# Swap by swap: a nanobody against a bacterial DUF1795 domain-containing protein

Target, a bacterial DUF1795 domain-containing protein: MPLLSMAVLAFVAASSGSAQLAQPPTGSGHGQKALTWTAPSEWTKEKPSSPLRRGQYRIPGPGGPAECTVFYFGPGQGGDAESNIERWISQFRRADGSPASNAAKKRQITVGALPVALVEVQGTFVGGAGPMAVREERPNYMLLGAVAEGPDANWFFRAIGPRDTLERQREAFERLVSSIKPGQ

Starting nanobody, numbered sequentially along the chain: EVQLVESGGGLVQPGGSLRLSCAASGRTSSINFMGWYRQAPGKGRELVAGIMSSGIPAGYADSVKGRFTISRDNAKNTLYLQMNSLRPEDTAVYYCAFGKFPDSLSSDEEADYWGQGTLVTVSS

All structures and outcomes here are computed predictions, with no measurements to confirm them.

## Step 1: M52→F/G59→L/S104→L

As a result of M52→F/G59→L/S104→L, much of the predicted affinity is lost. Binder M52 originally rests against target F73 and Q77, while binder G59 and S104 graze target P51 and R87, respectively. All three swaps add bulk, but the variant cannot be placed reliably, so the cause is unclear. The starting design remains the parent sequence.

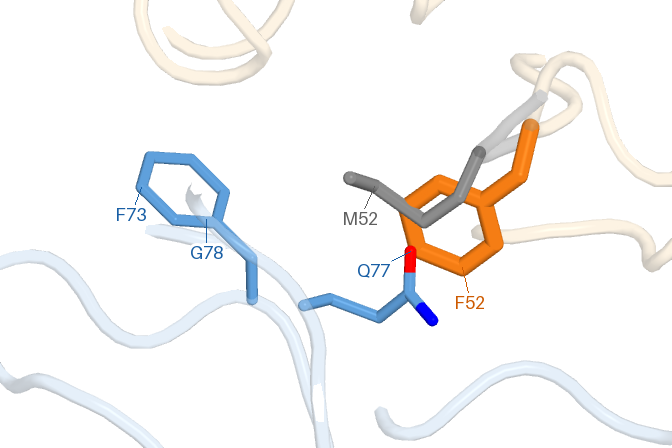
M52→F beside target F73, Q77 and G78, with the old side chain gray, the new one orange and target residues blue. Dashes in these pictures mark polar contacts in a single prediction; some don't hold up in repeat predictions, and the text doesn't count them.

## Step 2: E109→R

The E109→R swap boosts predicted affinity. In CDR3, the glutamate only brushes target G128 and A133. Arginine makes a backbone-to-backbone hydrogen bond with target G128 and a salt bridge with target E136, despite the positive target R138 nearby. The pose also shifts, adding packing against target F71, F73 and G78, so the benefit may be partly indirect. R109 is carried forward.

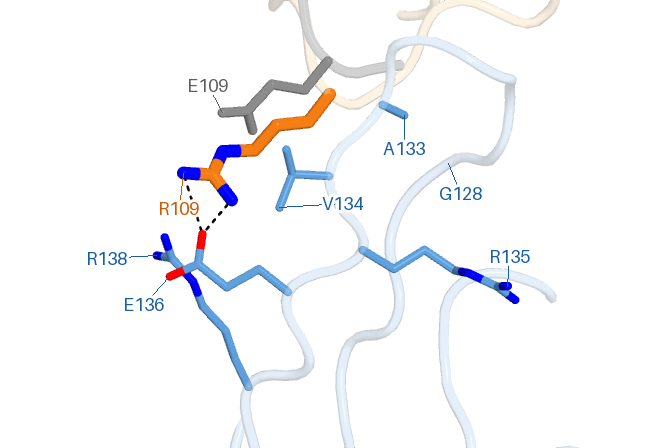
E109→R with target G128, A133, E136 and R138.

## Step 3: G59→R/F101→L/S104→Y/R109→P

In terms of predicted binding, this combination falls far behind the parent sequence. In the parent, binder F101 lies against target S83, N84 and R87, and binder S104 hydrogen-bonds to that arginine. Proline lacks a backbone NH and might disrupt the pairing of binder position 109 with target G128. Without a trustworthy pose, however, no single swap can be blamed, and all are dropped.

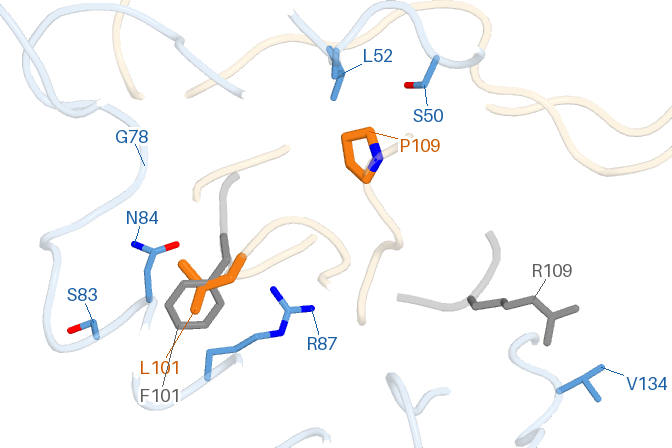
F101→L and R109→P, laid onto the earlier design's pose, with target S83, N84, R87 and V134.

## Step 4: S106→Q

With S106→Q, binding is probably compromised. Both side chains hydrogen-bond to target R53 and touch target F71, but binder F33, A58 and P102 lose the packing gained in step 2. The longer glutamine may nudge the binder without adding anything in return. Serine stays.

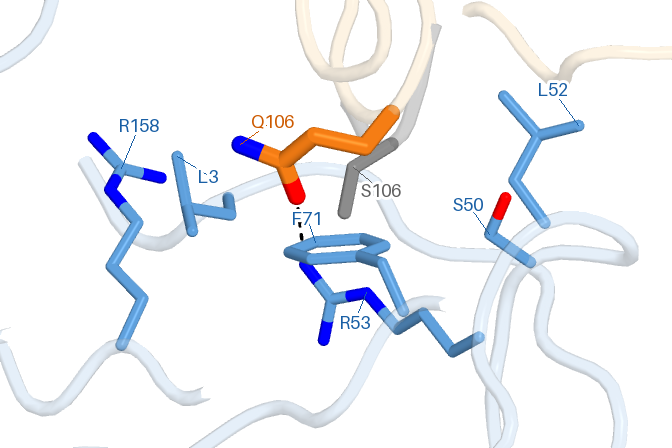
S106→Q among target S50, L52, R53 and F71.

## Step 5: D103→P/S104→G

D103→P/S104→G appears detrimental to modelled binding. Binder D103 forms salt bridges with target R87 and R158, hydrogen-bonds to target W88 and touches target F71. In a shifted pose, proline meets only target L52. Binder position 104 trades its hydrogen bond to target R87 for a backbone one to target R158. Giving up so much for so little plausibly explains the drop, and neither swap is kept.

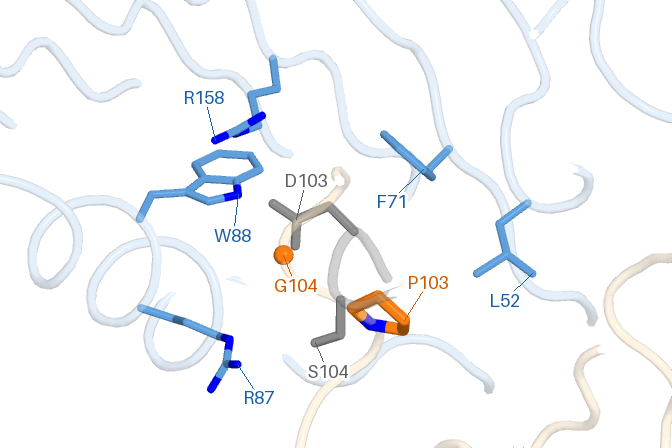
D103→P/S104→G with target L52, F71, R87, W88 and R158.

## Step 6: M52→I/S106→D

Consider M52→I/S106→D: relative to the parent sequence, predicted affinity is raised. Isoleucine preserves methionine's contacts with target F73 and Q77. Aspartate stays against target F71 and turns the hydrogen bond to target R53 into a salt bridge, although the negative target E67 is close. The new charge pair is a plausible contributor, but neither swap is tested alone. Both join the parent sequence.

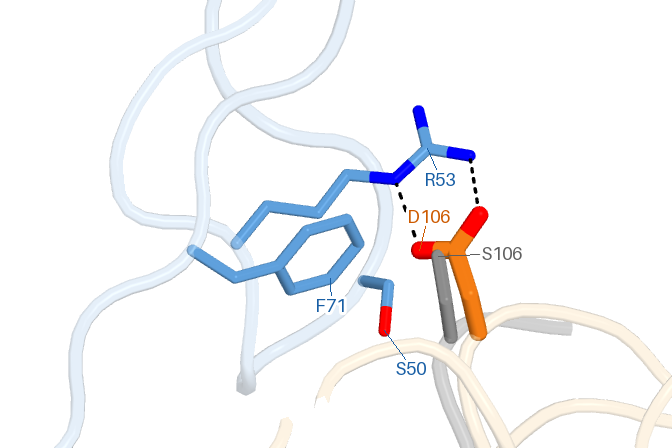
S106→D beside target S50, R53 and F71.

## Step 7: N32→Q/D103→I

As a result of N32→Q/D103→I, computed affinity falls sharply. Binder position 32, in CDR1, loses its faint contact with target Q77. Binder I103 gives up aspartate's salt bridges and lies against the rings of target F71, F73 and W88. Elsewhere, binder I52 and A58 leave target F73, and binder F33 leaves target G78. These contacts do not settle which swap is responsible, and the parent sequence stands.

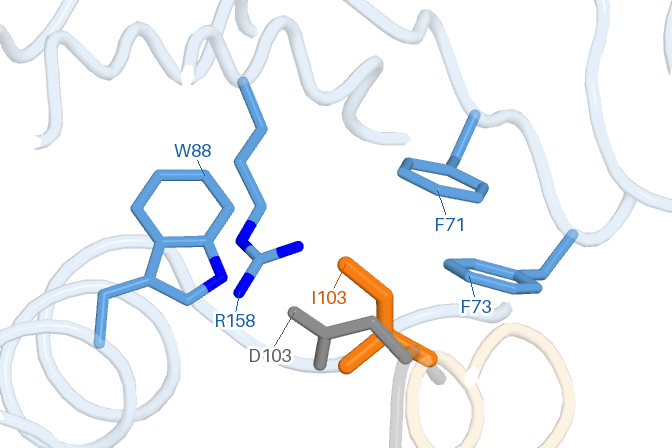
D103→I with target F71, F73, W88 and R158, the old binder laid onto the new pose.

## Step 8: F33→A/D103→I/S104→G

The F33→A/D103→I/S104→G combination boosts predicted affinity. Binder I103 again meets target F71, F73 and W88, an aromatic surface suited to a hydrophobic side chain. Binder A33 gives up packing against target F73 and G78, and binder G104 loses serine's hydrogen bond to target R87. New hydrogen bonds join binder D106 to target S50 and binder E110 to target Q91.

The contrast with step 7 suggests that context matters: smaller residues at binder 33 or 104 may let the isoleucine settle in. All three swaps are carried forward.

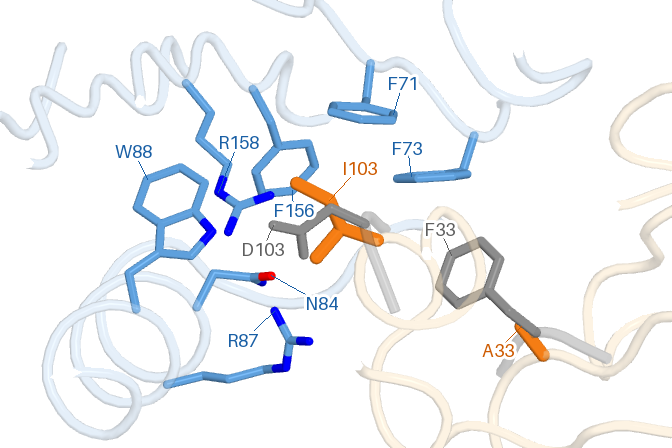
D103→I and F33→A with target F71, F73, W88 and F156.

## Step 9: N32→Q/G99→A/G104→Y/A111→T

In terms of predicted binding, this set improves on the parent sequence. Where glycine hardly reaches target R87, binder Y104 packs against target R87 and W88 and hydrogen-bonds to target N84 and W88. Target R87 also changes partners, losing binder F101 and moving its salt bridge from binder E110 to D112.

Binder Q32 and T111 only skim the target, and binder A99 makes no lasting contact. Tyrosine, offering both a ring and a hydroxyl, is therefore an appealing explanation, though its effect is not isolated. All four swaps are kept.

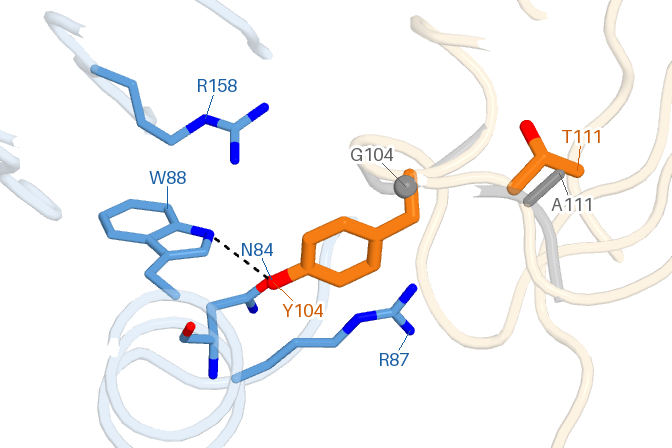
G104→Y and A111→T with target N84, R87, W88 and R158.

## Step 10: L105→V/R109→N

With L105→V/R109→N, binding is expected to stay about the same. Valine touches target L52 just as leucine does. Asparagine keeps the backbone pairing with target G128, shedding both a hydrogen bond to the backbone of target E136 and the like-charge encounter with target R138. Those changes may offset each other. The parent sequence is retained.

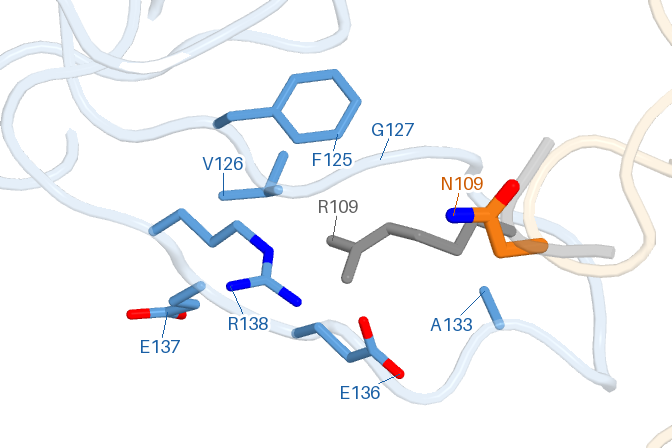
R109→N near target G127, A133, E136 and R138.

## Step 11: I103→V/Y113→T

I103→V/Y113→T appears highly detrimental to modelled binding. Binder I103 by now reaches target F71, F73, W88, F156 and R158. Valine, one carbon smaller, holds only target F71 and F73, and binder Y104 loses a hydrogen bond to target N84. Underfilling this patch is a likely cause. Neither residue at binder 113 engages the target steadily, though an effect on loop shape is possible. Both swaps are dropped.

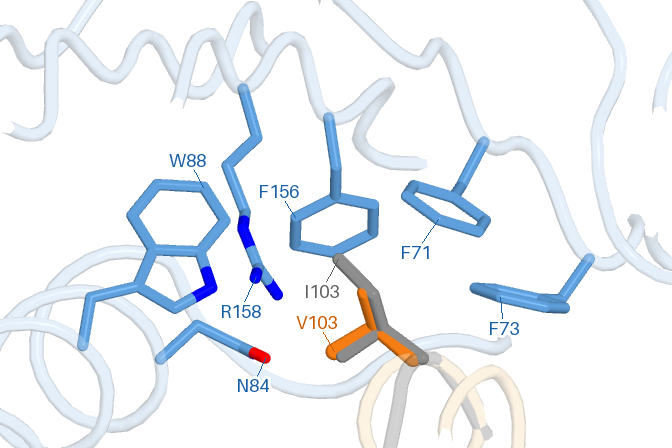
I103→V among target F71, F73, W88, F156 and R158.

## Step 12: T111→I/Y113→W

Consider T111→I/Y113→W: predicted affinity is neither appreciably raised nor lowered. Binder position 111 loses a glancing contact with target G130, and binder position 113 still has no stable partner. The added hydrophobic surface apparently finds nothing to cover, and the parent sequence is unchanged.

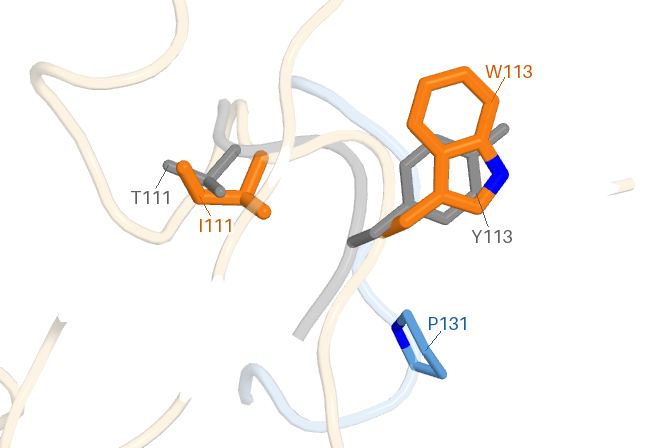
T111→I/Y113→W with target P131.

## Step 13: I52→T/G59→R/D106→E

As a result of I52→T/G59→R/D106→E, predicted affinity declines. Binder T52 keeps target Q77 but loses target F73. Binder R59 packs against target P51 and L52, bringing its positive charge near target R54. Binder E106 retains the salt bridge to target R53 but not the hydrogen bond to target S50. Any of these could contribute, and none of the swaps is kept.

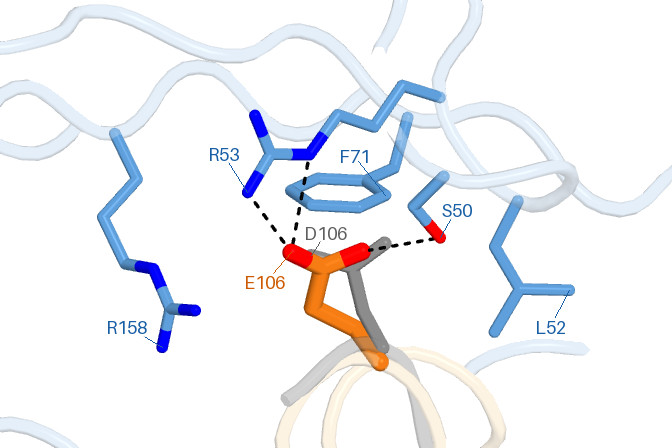
D106→E beside target S50, L52, R53 and F71.

## Step 14: P102→V/Y104→R

The P102→V/Y104→R pair severely compromises predicted affinity. Valine keeps proline's contact with target F73 but misses target G78. Arginine forfeits tyrosine's network with target N84 and W88 and puts a positive charge beside target R87, while binder I103 also loses target W88. Repulsion and lost packing probably add up. The parent sequence stays.

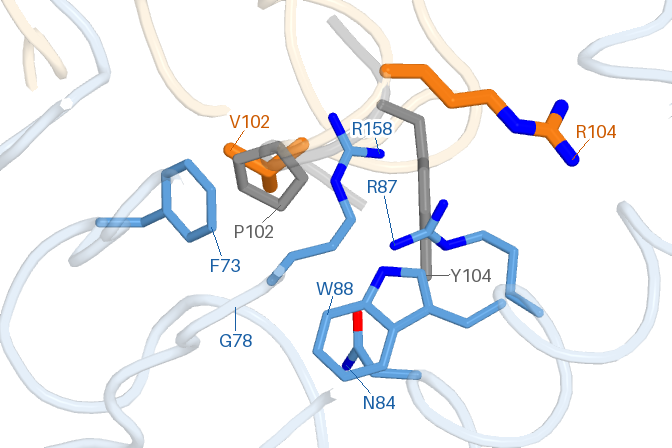
P102→V/Y104→R with target F73, G78, N84, R87 and W88.

## Step 15: I103→P/Y104→G

In terms of predicted binding, I103→P/Y104→G is a step backward. Proline still touches target F71, F73 and F156 but misses target W88 and R158, and glycine replaces none of tyrosine's contacts. Binder F101 returns to target N84 and R87, which may cushion the loss. Neither swap is adopted.

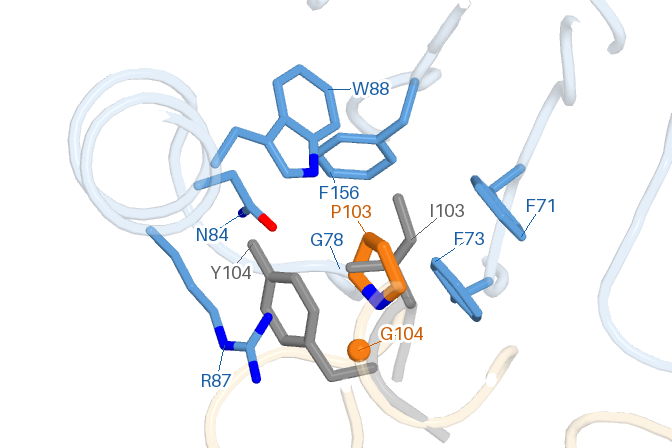
I103→P/Y104→G with target F71, F73, N84, R87, W88 and F156.

## The resulting design

The best design comes from step 9 and is predicted to bind far better than the start. It carries N32→Q/F33→A/M52→I/G99→A/D103→I/S104→Y/S106→D/E109→R/A111→T.

Final sequence: EVQLVESGGGLVQPGGSLRLSCAASGRTSSIQAMGWYRQAPGKGRELVAGIISSGIPAGYADSVKGRFTISRDNAKNTLYLQMNSLRPEDTAVYYCAFAKFPIYLDSDRETDYWGQGTLVTVSS

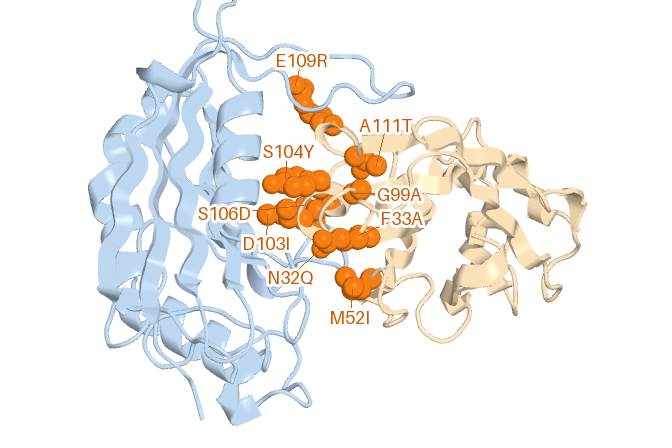
The whole final complex, with the target pale blue, the binder pale orange and side chains that differ from the start as orange spheres.

## What this target wants from a binder

The predictions favor an interface carried by CDR3. At its center, binder 103 suits a hydrophobic side chain large enough to span target F71, F73, W88 and F156. Isoleucine does this, though it first pays off alongside smaller residues at binder 33 and 104. With it in place, tyrosine is favored at binder 104, engaging target N84, R87 and W88, while binder F101 and P102 add packing nearby.

Around this core, acidic binder residues meet target cations: D106 pairs with target R53, E110 with target R158, D112 with target R87, and framework D62 with target K47. Binder 109 pairs with the backbone of target G128, as either arginine or asparagine. Hydrophobic binder residues complete the rim, with I52 on target F73, L47 and L105 on target L52, and W114 on target M132.

The predictions disfavor glutamine at binder 106. On less direct evidence from combined swaps, they also argue against valine or proline at binder 103, replacing binder Y104 with arginine or glycine, and bulky residues at binder 59. Extra hydrophobic bulk at binder 111 and 113 brings no predicted benefit.